Mutating a minibinder against a Chloroflexota DUF2203 family protein

The starting design is an 89-residue helical minibinder that lays its first two helices against a DUF2203 family protein from Chloroflexota.

Target sequence, possibly a single domain: METRYFSVEEANELLADIEPLMERLLERRTKVVESRQQIYQLLAAGNSDFGGPAASELAQDFMVIERLARKIRSHGCIIKDLNNGLVDFLSKRDGREIYLCWRYGEPRVEFFHELHMGFKGRQHI

Starting binder: MSVSEIRKENIEKFKEQFDEGYNVLMNVLANADDDDESAKELIEEFMKQLRKELKRASRVVELSQQFDALVAAGEYEKAEEIVKLLKEL

The predicted pose of the binder on its target:
């Protein structure tokens, strides 16, 4: 098993590829949430003749989300939270393993956390 | 329990089932191994369950509308049969 470690510079270079993929993923997630609301509204309005087209769109949307997530992970990073676009890169700091942490919308990789901490425990680099 | 209440419960039950399945699926897709077939199978299983729940929810809507029409027509025995069908779903 080969473990890959990223420097801050390497992680930031990858954002050029990862950010557009995450943007497309989150846009498709928005479509899923909108489809969910449309189904709720149709049921509430007493509509009984639906589901085929809406269900087919959802299946396709989830397939797209999976494909984009796989492309993001192929760079060697970890998606910690798809709904919030949270990505970690395994790294080393002072001889120990840590995660460099980036959330969609942040301009750069500027935070890290201990392996067990997560987003809420992240510190500025 | 009234047909109006059954309609309302139908929507709430569907919402709960959808949200639970959606949250599980998104978490799995975020953490999935690089096994393409496993991800496809999970999406297909979610969609299979979703289609099943949509079919049930749509039938509740259809029967509820039939009930309303039968009551409006004064067909109370037939309306009561609809209530029995609704309670079996």
């Amino acid at each position: 098993m080969e473990t890959r470690y990223f420097s801050v510079e390497e992680a930031n270079e990858l954002l050029a590829d990862i950010e557009p993929l995450m943007e497309r993923l989150l846009e498709r997630r928005t479509k899923v949430v909108e489809s969910r609301q449309q189904i709720y509204q149709l049921l509430a309005a007493g509509n009984s003749d639906f589901g085929g087209p809406a269900a087919s769109e959802l299946a396709q949307d989830f397939m797209v989300i999976e494909r984009l997530a796989r492309k993001i992970r192929s760079h060697g990073c970890i998606i910690k939270d798809l709904n919030n676009g949270l990505v970690d890169f395994l790294s080393k700091r002072d001889g120990r393993e840590i995660y460099l942490c980036w959330r969609y919308g942040e301009p750069r990789v500027e935070f890290f956390h201990e392996l067990h901490m997560g987003f809420k425990g992240r510190q500025h680099i | 329990m009234s047909v109006s209440e059954i309609r309302k419960e139908n929507i709430e039950k569907f919402k709960e089932q959808f949200d639970e399945g959606y949250n599980v699926l998104m978490n799995v897709l975020a953490n999935a191994d690089d096994d393409d077939e496993s991800a496809k199978e999970l999406i297909e299983e979610f969609m299979k369950q979703l289609r099943k729940e949509l079919k049930r929810a749509s039938r509740v809507v259809e029967l509820s509308q039939q009930f309303d029409a039968l009551v409006a027509a004064g067909e109370y025995e037939k309306a009561e049969e609809i209530v029995k069908l609704l309670k079996e779903l």

Binder helix 1 runs from target Leu43 and Tyr40 past Phe62 to Leu82. An acidic stretch then meets target Arg70 and Arg73, and helix 2 returns across Phe62 to the target loop around Ser48. Every structure and change in binding here comes from computation, not measurement. Each candidate carries binder mutations and is compared with the template, the best design so far.

1. What do p.Phe14Asn, p.Leu25Met and p.Ser58Gly do together? Prediction: The candidate ranks worse. Binder Phe14 covers target Ile39, Tyr40 and Leu43, while the smaller, polar Asn reaches only Leu43. Met25 still meets target Phe62, and Gly58 offers little contact. Lost nonpolar cover may matter, but no mutation is isolated.

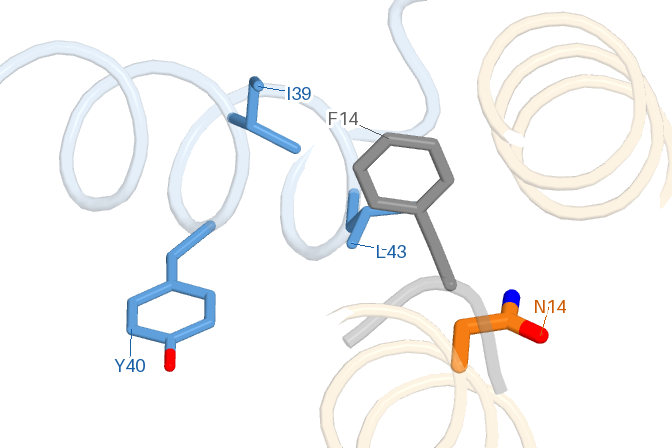
p.Phe14Asn beside target Ile39, Tyr40 and Leu43, with the old side chain gray, the new orange and target residues blue. These views use one predicted model apiece and draw its polar contacts as dashes; a bond that most other predictions lack is treated as absent in the text.

2. How does p.Ser58Asn fare in helix 2? Prediction: The ranking is essentially unchanged. Asn rests on target Ser48, which Ser only grazes, but binder Glu62 loses that same contact, perhaps an even trade.

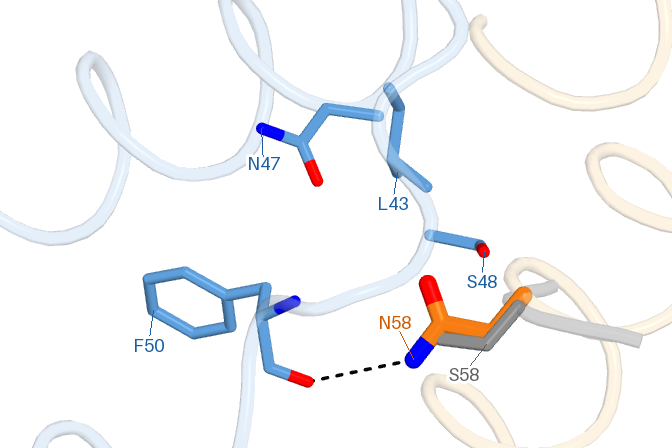
p.Ser58Asn with target Leu43, Asn47, Ser48 and Phe50.

3. What follows from p.Phe18Gly, p.Asn31Ser and p.Ala39Leu? Prediction: The set is computed to be strongly unfavorable, with no reliable placement on the target. In the template, binder Phe18 lies against target Arg36 and Leu58, Ala39 against target Glu66, and Asn31 at the margin. Gly could leave a cavity and Leu could crowd the interface.

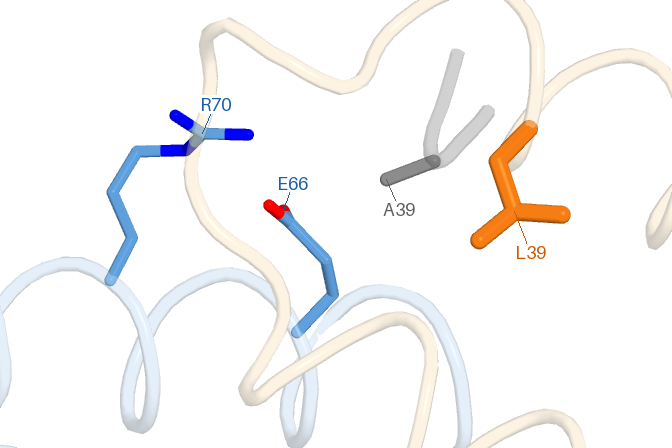
p.Ala39Leu, overlaid on the template's pose, with target Glu66 and Arg70.

4. What about p.Leu29Lys, late in helix 1? Prediction: It ranks far worse. Binder Leu29 sits against target Glu66, its backbone hydrogen-bonded to target Arg73. Lys loses both interactions and forms no salt bridge with the glutamate, suggesting that this site needs nonpolar bulk more than charge.

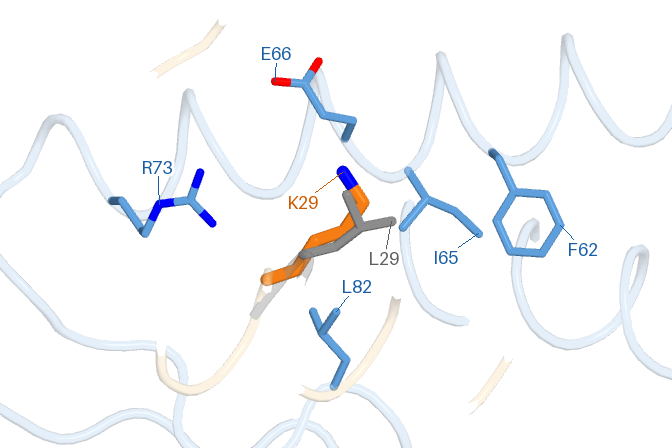
p.Leu29Lys with target Phe62, Ile65, Glu66, Arg73 and Leu82.

5. And p.Leu29Val? Prediction: This candidate ranks worse. Val keeps the contacts with target Glu66 and Arg73, although binder Met26 leaves target Arg29. A shorter, beta-branched side chain probably fills the site less well and suits a helix less.

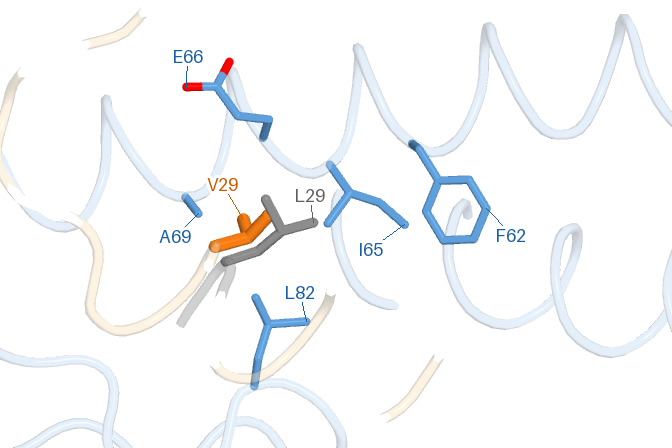
p.Leu29Val with target Phe62, Ile65, Glu66, Ala69 and Leu82.

6. How does p.Leu29Lys do alongside p.Ala30Val and p.Ser58Ile? Prediction: The combination is computed to be unfavorable. Lys again gives up target Glu66 and Arg73, and Val30 loses alanine's contact with target Leu82. Ile58 settles against target Ser48, Phe50 and Gly51, which may soften the setback relative to Lys alone.

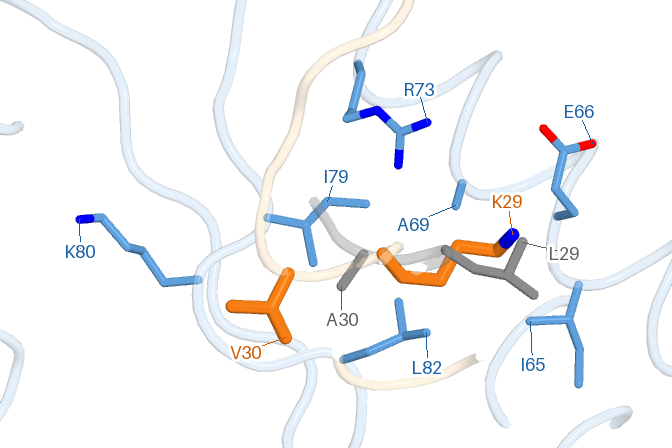
p.Leu29Lys and p.Ala30Val with target Ile65, Glu66, Ala69, Arg73, Ile79, Lys80 and Leu82.

7. What if p.Leu29Lys comes with p.Phe46Ile and p.Ser58Val? Prediction: The ranking is far worse. Val58 gains target Ser48 and Phe50, but Lys29 only skims target Arg73, and Ile46 largely loses phenylalanine's contact with target Phe62. Lys alone produces a similarly large drop.

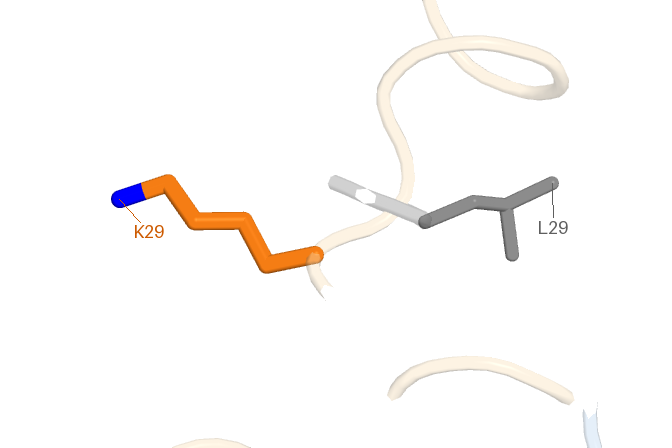
p.Leu29Lys, with the old binder overlaid on the new pose and no target residue near enough to draw.

8. Does p.Phe46Gln change anything? Prediction: The candidate ranks about level, so the template stays. Gln loses the aromatic contact with target Phe62, while binder Arg51 picks up target Ala55 and a hydrogen bond to Ser56. Either these compensate or the ring contributes little.

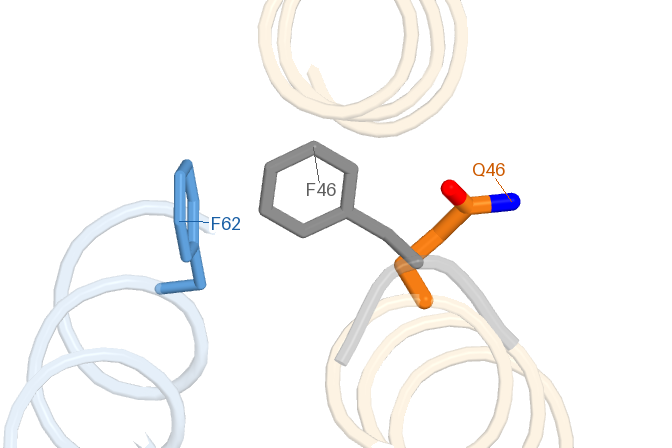
p.Phe46Gln with target Phe62.

9. Where does p.Leu29Gln land? Prediction: It is computed to be strongly unfavorable. Leucine's contacts with target Glu66 and Arg73 vanish, and nothing lasting replaces them. Since Gln is neutral, polarity even without charge appears to suit this site poorly.

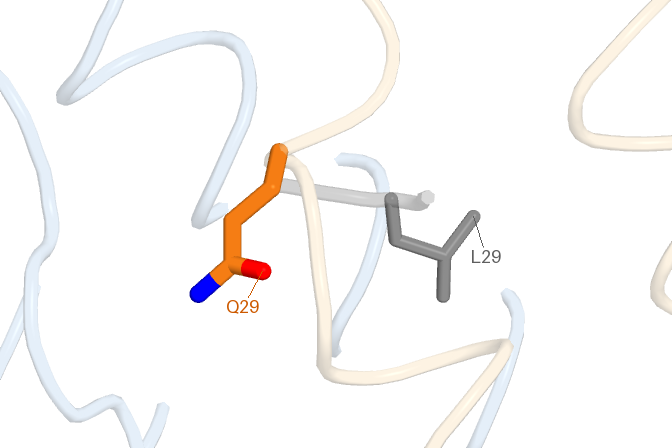
p.Leu29Gln, with the old binder overlaid on the new pose and no target residue within drawing range.

10. What comes of p.Asp35Glu, in the loop between helices 1 and 2? Prediction: It ranks better and becomes the template. Both acids only brush target Arg70, so the contacts do not explain the gain.

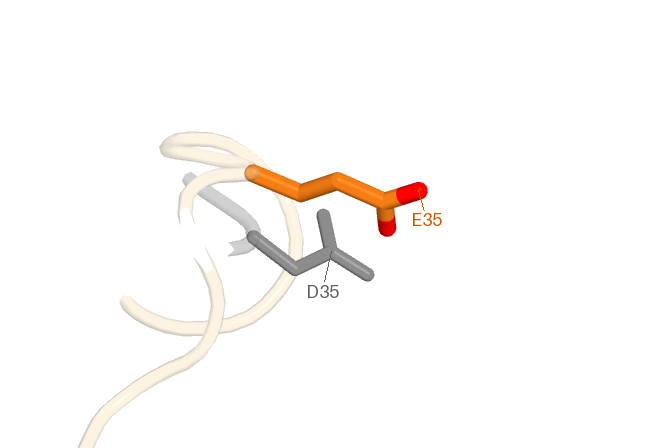
p.Asp35Glu, with no target residue close enough to show.

11. How do p.Lys15Ala, p.Asn31Asp and p.Gln65Asn perform? Prediction: The trio is computed to be favorable and joins Glu35 in the new template. Ala15 keeps lysine's contact with target Tyr40 while removing a positive charge near target Arg36. Asp31 puts a negative charge near target Arg73, though scarcely touching it. Asn65 hydrogen-bonds to the backbone of target Gly46, as Gln does in the starting design but not in the preceding template. Any of these could contribute.

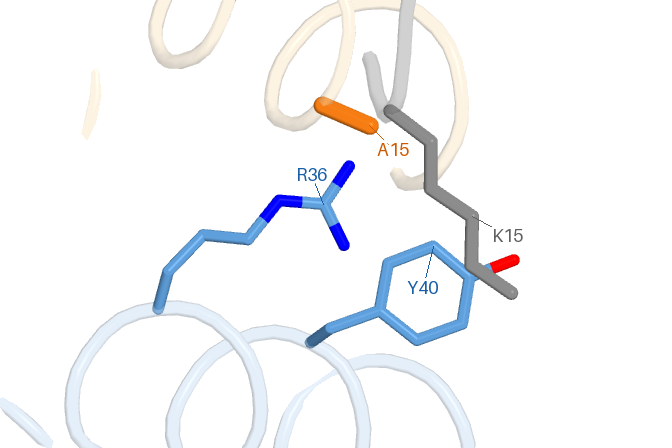
p.Lys15Ala with target Arg36 and Tyr40.

12. What is the effect of p.Arg51Glu in helix 2? Prediction: The candidate ranks worse. Neither side chain holds a lasting target contact. Elsewhere, binder Ile11 leaves target Ala44 and binder Phe14 leaves target Tyr40, but other contacts form, and the cause remains unclear.

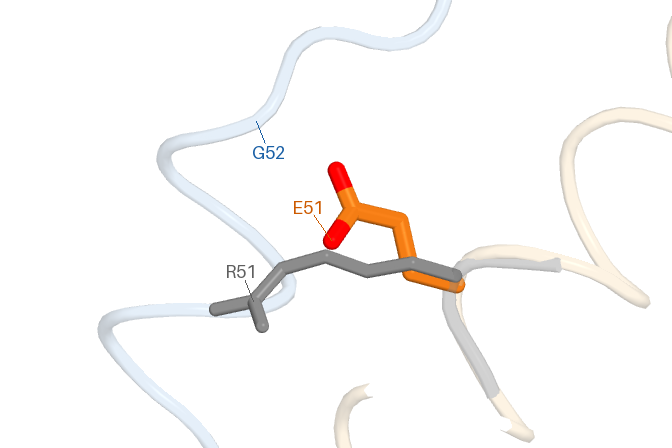
p.Arg51Glu with target Gly52.

13. How about p.Val61Ala, further along that helix? Prediction: The mutation is computed to be unfavorable. Binder Val61 spans target Gly46, Asn47 and Ser48, whereas Ala reaches only Gly46. Binder Ser58 also loses its hydrogen bond to the target Ser48 backbone, suggesting that valine's bulk helps seat this end.

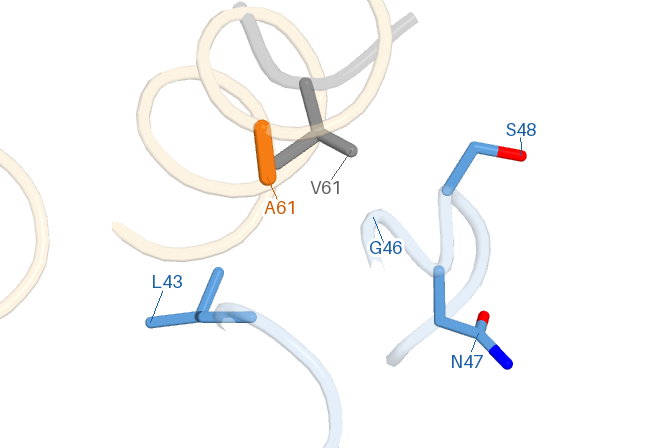
p.Val61Ala with target Leu43, Gly46, Asn47 and Ser48.

14. What happens with p.Glu35Asp, p.Arg56His and p.Lys87Arg? Prediction: There is no appreciable change, and the template is kept. None of these positions steadily touches the target, before or after. Restoring Asp35 costs nothing evident in this company, which cautions against crediting Glu35 with a specific interaction.

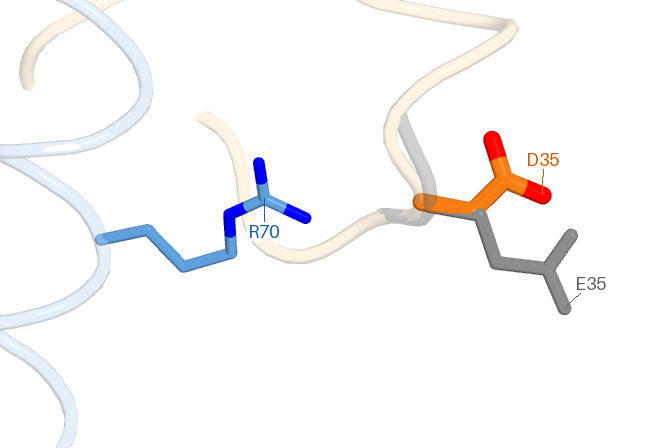
p.Glu35Asp with target Arg70.

15. How do p.Ala15Phe, p.Phe18Leu and p.Ala32Asp compare? Prediction: They rank far worse. Phe15 extends alanine's contact with target Tyr40 to Arg36, Ile39 and Leu43, while binder Phe14 loses Tyr40, possibly through crowding. Leu18 still meets target Arg36. Asp32 trades alanine's backbone hydrogen bond with target Arg73 for contact with Ile78. The loss cannot be assigned to one mutation.

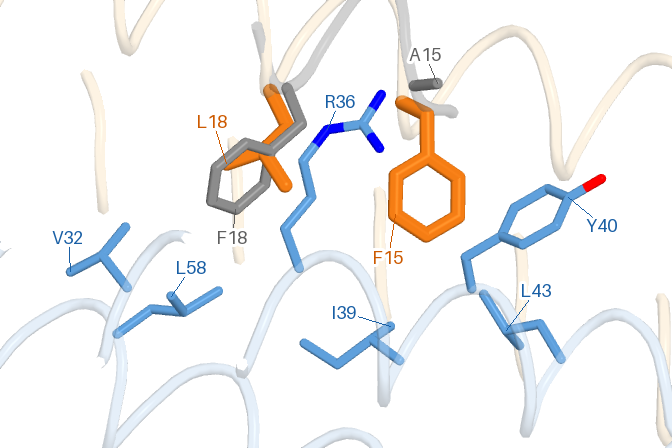
p.Ala15Phe and p.Phe18Leu with target Val32, Arg36, Ile39, Tyr40, Leu43 and Leu58.

16. What do p.Ile11Trp, p.Asp19Tyr and p.Ile43Tyr bring? Prediction: The outcome is computed to be strongly unfavorable, and the binder's placement becomes uncertain. In the template, Ile11 fits against target Tyr40, Leu43 and Ala44, and Ile43 against target Ala59, Phe62 and Met63. Large rings may overfill these sites, and Tyr19 cannot reproduce aspartate's salt bridge with target Arg36.

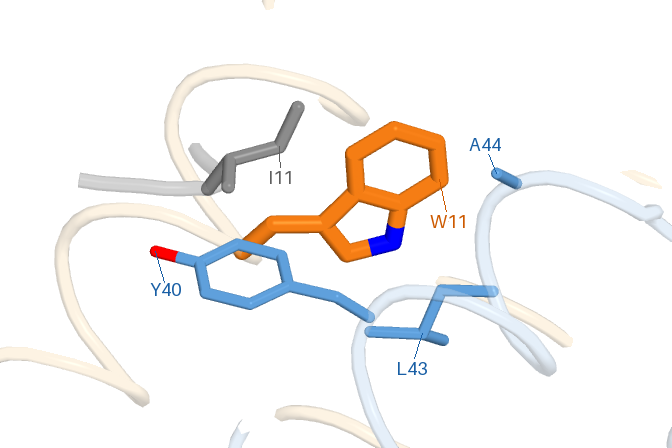
p.Ile11Trp with target Tyr40, Leu43 and Ala44.

17. And p.Leu25Tyr with p.Met26Gly and p.Ala30Met? Prediction: This set ranks worse. Tyr25 loses leucine's contact with target Phe62, and Gly26 largely vacates methionine's place among target Arg29, Phe62, Ile65 and Leu82. Met30 reaches along target Ile79 to Leu82 but lacks alanine's backbone hydrogen bond to target Arg73. The added reach apparently does not offset the losses.

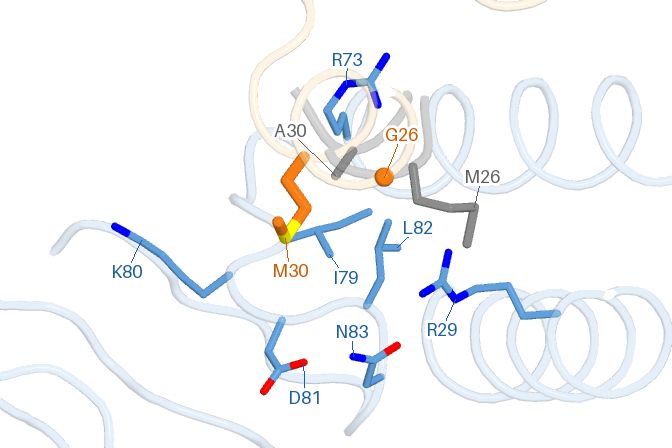
p.Ala30Met and p.Met26Gly with target Arg29, Arg73, Ile79, Lys80, Asp81, Leu82 and Asn83.

18. What results from p.Phe14Trp, p.Ala15Asn and p.Ser58Ala? Prediction: The candidate is computed to be unfavorable. Trp14 keeps target Ile39, Tyr40 and Leu43 but loses Arg36, to which Asn15 now hydrogen-bonds. Ala58 stays on target Phe50 without serine's hydrogen bond to the Ser48 backbone. The individual effects remain unresolved.

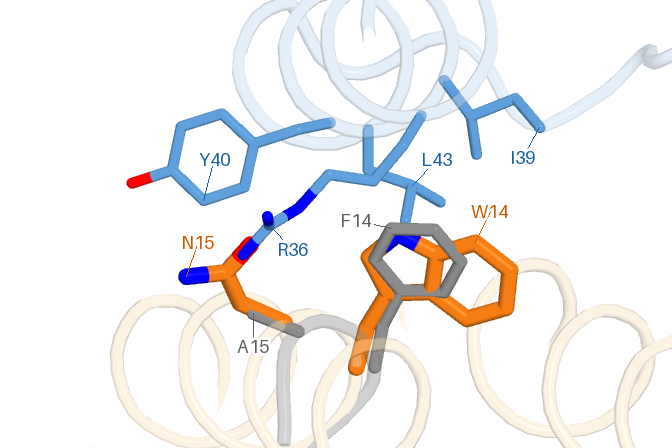
p.Phe14Trp and p.Ala15Asn with target Arg36, Ile39, Tyr40 and Leu43.

The best design is candidate 11, carrying p.Lys15Ala, p.Asn31Asp, p.Asp35Glu and p.Gln65Asn. It ranks far better than the start, with a confidently predicted interface.

Final binder: MSVSEIRKENIEKFAEQFDEGYNVLMNVLADADDEDESAKELIEEFMKQLRKELKRASRVVELSNQFDALVAAGEYEKAEEIVKLLKEL

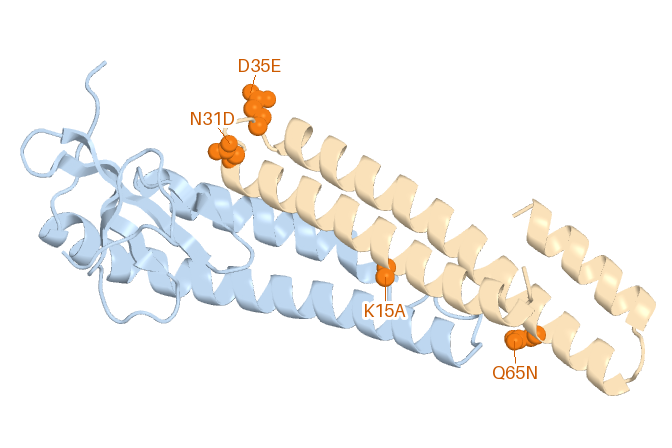
The final complex, target pale blue and binder pale orange, with side chains that differ from the start as orange spheres.

What does this target want? The predictions favor a well-fitted nonpolar core. Single mutations give the clearest support to binder Leu29, against target Phe62 and Glu66, and binder Val61, against the target loop at Gly46 to Ser48. Combined mutations more tentatively support binder Ile11, Phe14 and Phe18 along the target helix from Arg36 to Ala44, and binder Leu25, Met26 and Ile43 around target Phe62.

Around that core, the favored design pairs binder Asp19 and Asp36 with target Arg36 and Arg70. Small alanines at binder positions 30 and 32 offer their backbones to target Arg73, while binder Ser58 and Asn65 hydrogen-bond to the target loop's backbone. A small residue at binder position 15 and an acid at 31 are favored as part of a group, and positions 46 and 58 tolerate some polar replacements.

The predictions argue against polar or shorter side chains at binder position 29, shrinking Val61, and reversing the charge of Arg51. Less certainly, they discourage glycine in the core and larger aromatic rings at sites that are already filled.